# A nanobody against Arabidopsis glycosyltransferase family protein 64 C3

The site on glycosyltransferase family protein 64 C3, from Arabidopsis thaliana, posed a problem of charge. Its helices and loops were rich in arginine, interspersed with acidic residues and a few hydrophobic side chains. A binder covering such a surface has to replace the water around those charges with suitable partners.

Target sequence: DPDPCDATNQREFQKLRSDQITVLINGYSEYRIPLLQTIVASYSSSSIVSSILVLWGNPSTPDQLLDQLYQNLTQYSPGSASISLIQQSSSSLNARFLPRSSVDTRAVLICDDDVEIDQRSLEFAFSVWKSNPDRLVGTFVRSHGFDLQGKEWIYTVHPDKYSIVLTKFMMMKQDYLFEYSCKGGVEMEEMRMIVDQMRNCEDILMNFVAADRLRAGPIMVGAERVRDWGDARNEEVEERVRDVGLSSRRVEHRKRRGNCIREFHRVMGKMPLMYSYGKVVNSVGEQGLCRKAGKLVFCDRD

Starting nanobody (VHH): QVQLQESGGGLVQPGGSLRLSCAASGFTFSDYWMSWVRQAPGEGREWVSDISGSGGYTYYADSVKGRFTIARDNVKNTLYLLMDSLKSDDTAVYYCARELRYDSSGEGYFDYWGQGTQVTVSS

Numbering is sequential along each chain and follows no antibody scheme. All structures and binding outcomes were computed, and none was measured. Each step added substitutions to the parent, the best design up to that point.

In the starting model, binder residues D50 and E99 formed salt bridges with target R249 and R256, while binder W33 lay against target M198, R199 and R256.

## Step 1. R101Y and G108A

The R101Y and G108A substitutions seemed to hurt predicted binding. In CDR3, Y101 kept the arginine's contact with target Y28 and added S29, while A108 rested on target R249, which glycine had only grazed. These added contacts did not explain the loss, and the parent was retained.

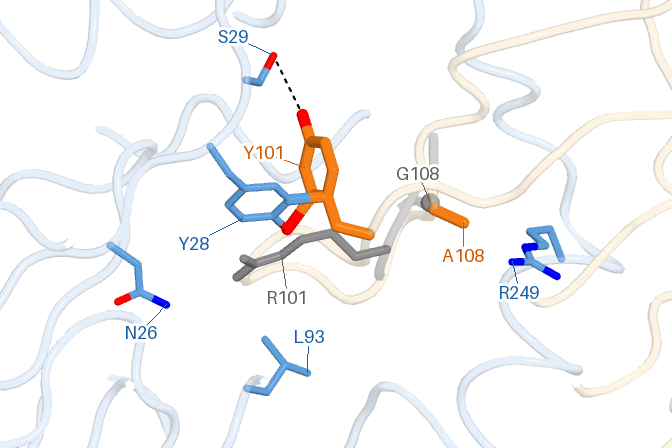
R101Y and G108A near target Y28, S29 and R249, with old side chains gray, new ones orange and target residues blue. These views use one predicted model apiece and draw its polar contacts as dashes; the discussion ignores those that don't recur across predictions.

## Step 2. S35A and R101Y

Carrying S35A and R101Y, the nanobody was predicted to bind more weakly than the parent. In CDR1, A35 lost the serine's faint contact with target R249, and binder Y101 left target Y28 for L93. Binder D50 and Y59 also lost packing against target E252 and K255, respectively, suggesting a looser fit along that helix. Neither substitution was kept.

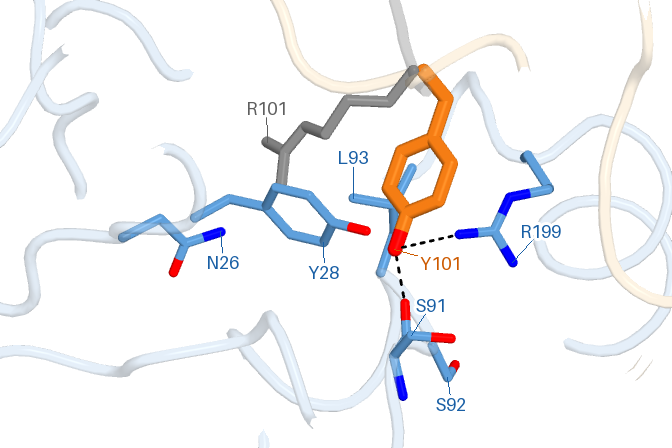
R101Y with target Y28, L93 and R199.

## Step 3. Y57E and R101Y

Y57E with R101Y was a computed regression, so the parent stood. In CDR2, Y57 had covered target M198 and N259, whereas E57 only hydrogen-bonded to N259. Binder Y101 added target L93 and a hydrogen bond to R32, but the pose shifted and binder W33 lost some of its hold on target M198 and R199. Those losses may have outweighed the gains.

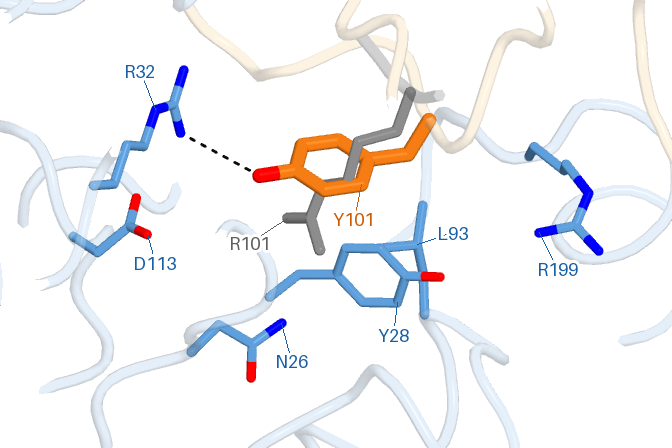
R101Y with target Y28, R32 and L93.

## Step 4. L100T and R101Y

Modelled with the target, the L100T and R101Y variant was a slightly weaker binder and was set aside. Binder L100 had leaned on target Y28, which the smaller, more polar threonine scarcely reached. Binder Y101 gained a hydrogen bond to target N26, but binder Y59 lost its own to target N259.

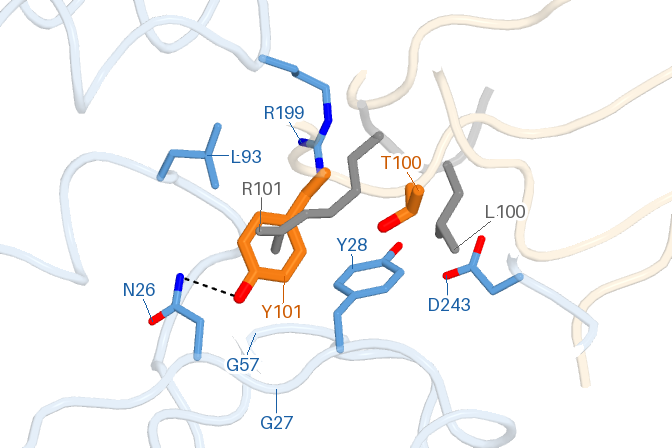
L100T and R101Y with target N26, Y28, G57 and L93.

## Step 5. R101Y and S104T

Introducing R101Y and S104T left predicted affinity about the same. T104 retained a hydroxyl and the serine's hydrogen bond to target D112. Binder Y101 added contacts with target S91 and R199, perhaps offset by binder L100 leaving target Y28 and binder Y109 losing its hydrogen bond to target R32. The parent was unchanged.

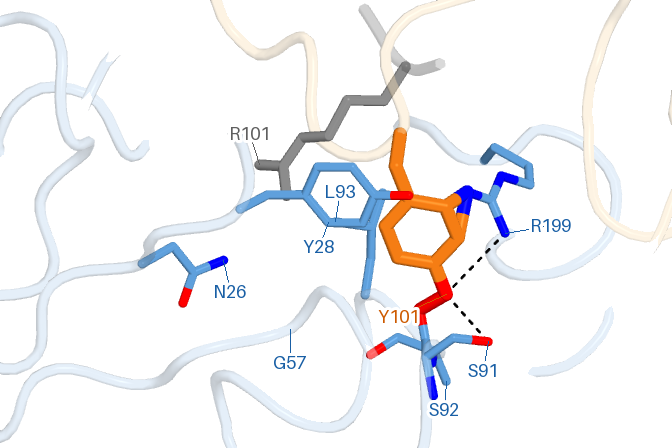
R101Y with target Y28, S91 and R199.

## Step 6. R101Y and D103S

R101Y and D103S seemed to help predicted binding slightly, and both were carried forward. Y101 gave up target Y28 and only brushed L93 and R199. Binder position 103 moved from the edge of target H253 to the edge of D112 and D114. A neutral serine plausibly suited those acids better than aspartate would, although D103S was never tested alone.

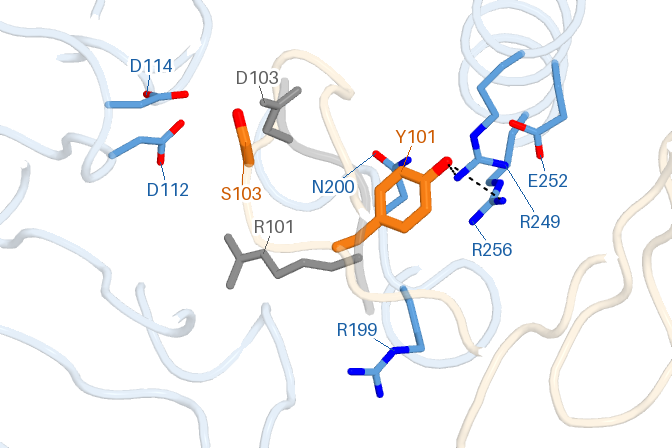
R101Y and D103S with target D112, D114 and R199.

## Step 7. Y101E and S103D

With Y101E and S103D, the binder was expected to be weaker than its parent. E101 exchanged marginal contacts with target L93 and R199 for an equally light one with Y28. The restored D103 sat near target D114, where repulsion may have contributed. Both substitutions were dropped.

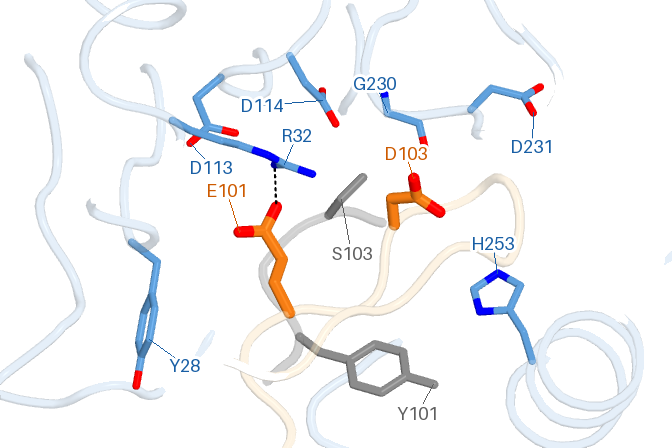
Y101E and S103D with target Y28 and D114.

## Step 8. S103D and E107Q

S103D with E107Q registered as a predicted decline, and the parent stayed. Q107 skimmed target G230, as glutamate had, along with A232, V241 and D243. Binder D103 again approached target D114, supporting the suspicion of charge repulsion without isolating it.

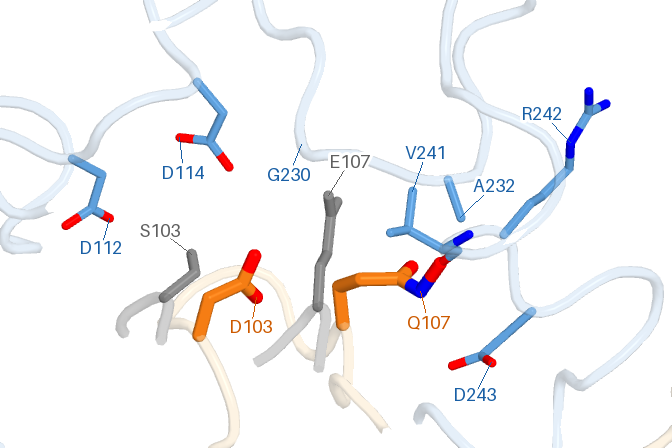
S103D and E107Q with target D114, G230 and D243.

## Step 9. Y59F, Y101F and S105D

The Y59F, Y101F and S105D variant appeared a stronger binder in the model and became the parent. In a shifted pose, F59 in CDR2 lost the tyrosine's hydrogen bond to target N259 and its contact with E252, and lay across M198, K255, R256 and N259. Binder F101 settled against target Y28, S91 and R199, where tyrosine had made only glancing contacts. Binder D105 lost a backbone hydrogen bond to target H253 and touched the target lightly. Better seating of the aromatic rings was a plausible cause, but no single substitution could be credited.

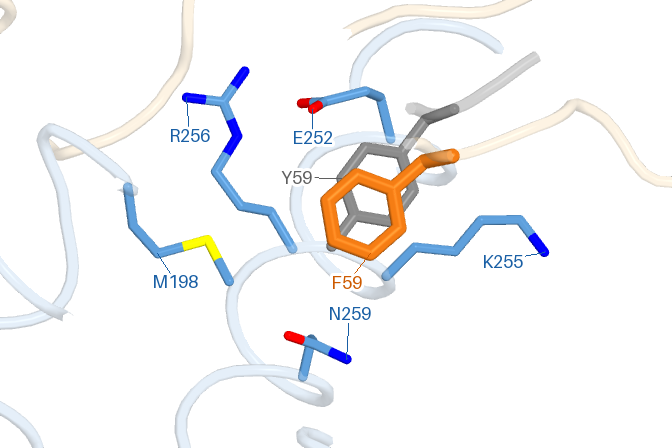
Y59F with target M198, K255, R256 and N259.

## Step 10. W33Y and G108L

Introducing W33Y and G108L lowered predicted affinity sharply, and both were discarded. In CDR1, W33 had hydrogen-bonded to the backbone of target Q197 and M198 while contacting M198, R199 and R256. Binder G108 had just reached target R249. The variant could not be placed reliably, so its contacts were unknown. Loss of the broad indole, crowding by leucine, or both could have been responsible.

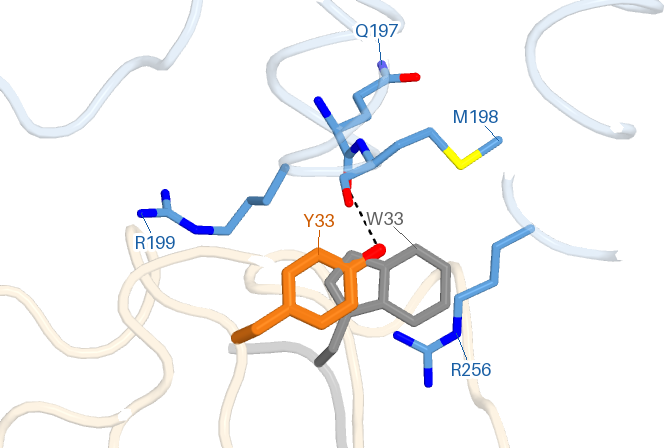
The W33Y site with target Q197, M198, R199 and R256.

## Step 11. L100I, Y102H and S103G

Together, L100I, Y102H and S103G seemed to harm modelled binding and were not kept. Neither residue at binder position 100 held a stable contact. Y102 had rested on target Y28 and L93, whereas binder H102 and G103 made only light contacts in a shifted pose. Lost aromatic packing or a more flexible loop may have accounted for the decline.

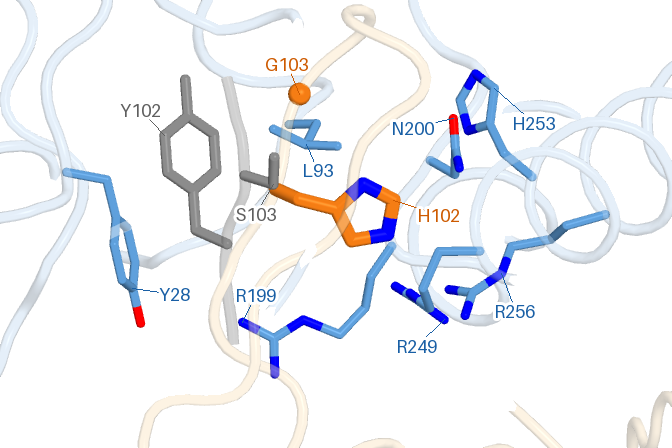
Y102H and S103G with target Y28, L93, N200 and H253.

## Step 12. Y102E

Carrying Y102E alone, the nanobody was predicted to bind much like the parent, which was retained. E102 gave up the ring's packing against target Y28 and L93, but binder S103 picked up Y28 and a hydrogen bond to target R32. The tyrosine thus appeared dispensable when a neighbour compensated, so its loss was an incomplete explanation for step 11.

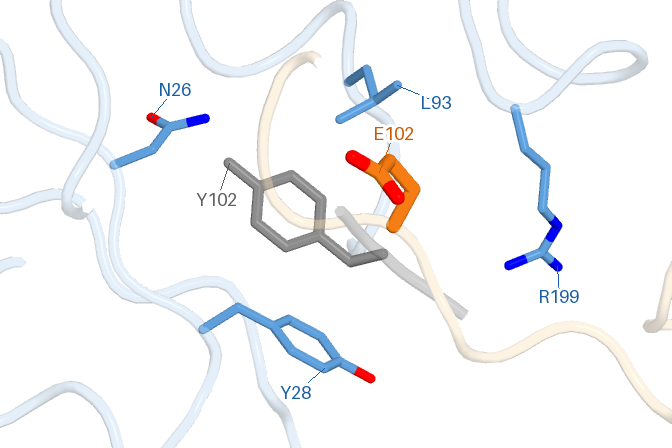
Y102E with target Y28, L93 and R199.

## Step 13. S104G, G106K and F110Y

S104G, G106K and F110Y gave essentially no computed change, so the parent stood. As the pose shifted, K106 added salt bridges to target D112, D113 and D114, though it also neared the like charge of R32. Binder position 110 traded target V244 for a hydrogen bond to R249. Binder G104 lost the serine's hydrogen bond to target R32, bonding through its backbone to E202 and R257 instead. Gains and losses apparently balanced.

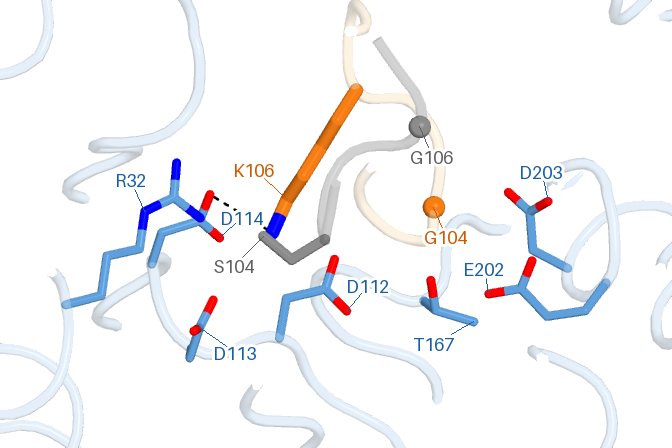
S104G and G106K with target R32, D112, D113, D114 and E202.

## Step 14. Y102H, S104G and G106K

In the modelled complex, the Y102H, S104G and G106K variant seemed no different as a binder and was not adopted. K106 again formed salt bridges with target D112 and D114. Against that, binder H102 lost the packing on target Y28 and L93, and binder G104 lost the hydrogen bond to target R32.

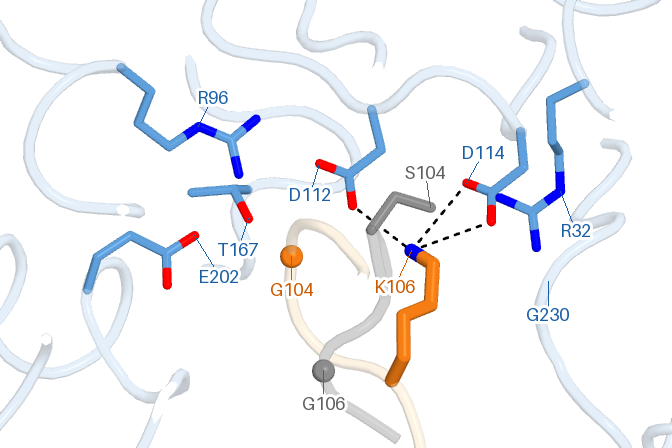
S104G and G106K with target R32, D112 and D114.

## Step 15. G106K and F110Y

Introducing G106K and F110Y raised predicted affinity, and both were kept. The pose shifted, and binder position 106 exchanged a backbone hydrogen bond to target H253 for contact with G230, forming no salt bridge. Binder position 110 left target V244 and, as tyrosine, hydrogen-bonded to R249. This variant differed from step 13 only in retaining S104, so serine was favored over glycine in this background, perhaps for its hydrogen bond to target R32 or its restraint on the loop.

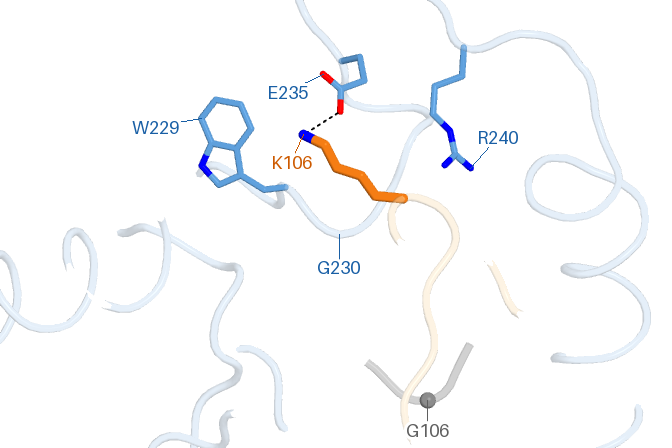
G106K with target W229, G230 and E235, the old binder superimposed on the new pose.

## The final design

The best design came from step 15 and was predicted to bind far better than the start. It carried Y59F, R101F, D103S, S105D, G106K and F110Y.

Final sequence: QVQLQESGGGLVQPGGSLRLSCAASGFTFSDYWMSWVRQAPGEGREWVSDISGSGGYTFYADSVKGRFTIARDNVKNTLYLLMDSLKSDDTAVYYCARELFYSSDKEGYYDYWGQGTQVTVSS

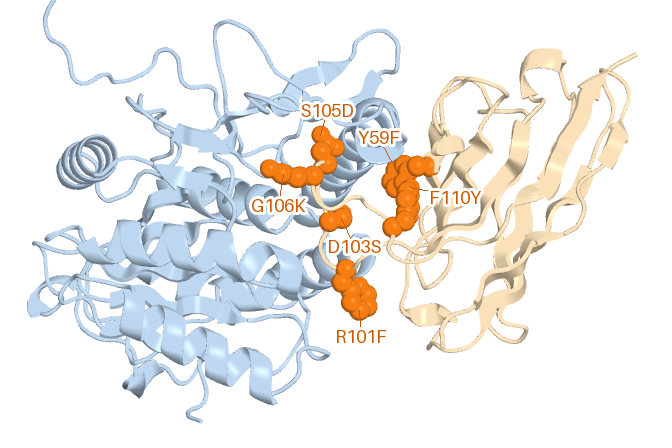
The whole final complex, with the target pale blue, the binder pale orange and side chains that differ from the start as orange spheres.

## What this target wants from a binder

The predictions favored aromatic rings laid over the target's methionine and long basic side chains. Binder W33, Y57 and F59 surrounded target M198, framework W47 covered the helix around target R249, and binder F101 and Y102 met target Y28, although position 102 tolerated glutamate.

Acidic binder residues supplied the countercharges: D50 and E99 for target R256, E99 also for R249, D62 for K255, D105 for R250 and E107 for R32. Most were never varied, so their importance was inferred from contacts. The predictions also favored serine at binder position 104, and lysine at 106 together with tyrosine at 110.

They argued most strongly against combining W33Y with G108L, and more tentatively against glutamate at binder position 57 or aspartate at 103 near target D114. Extra contacts alone were a poor guide, since the variants in which K106 formed salt bridges only matched their parent.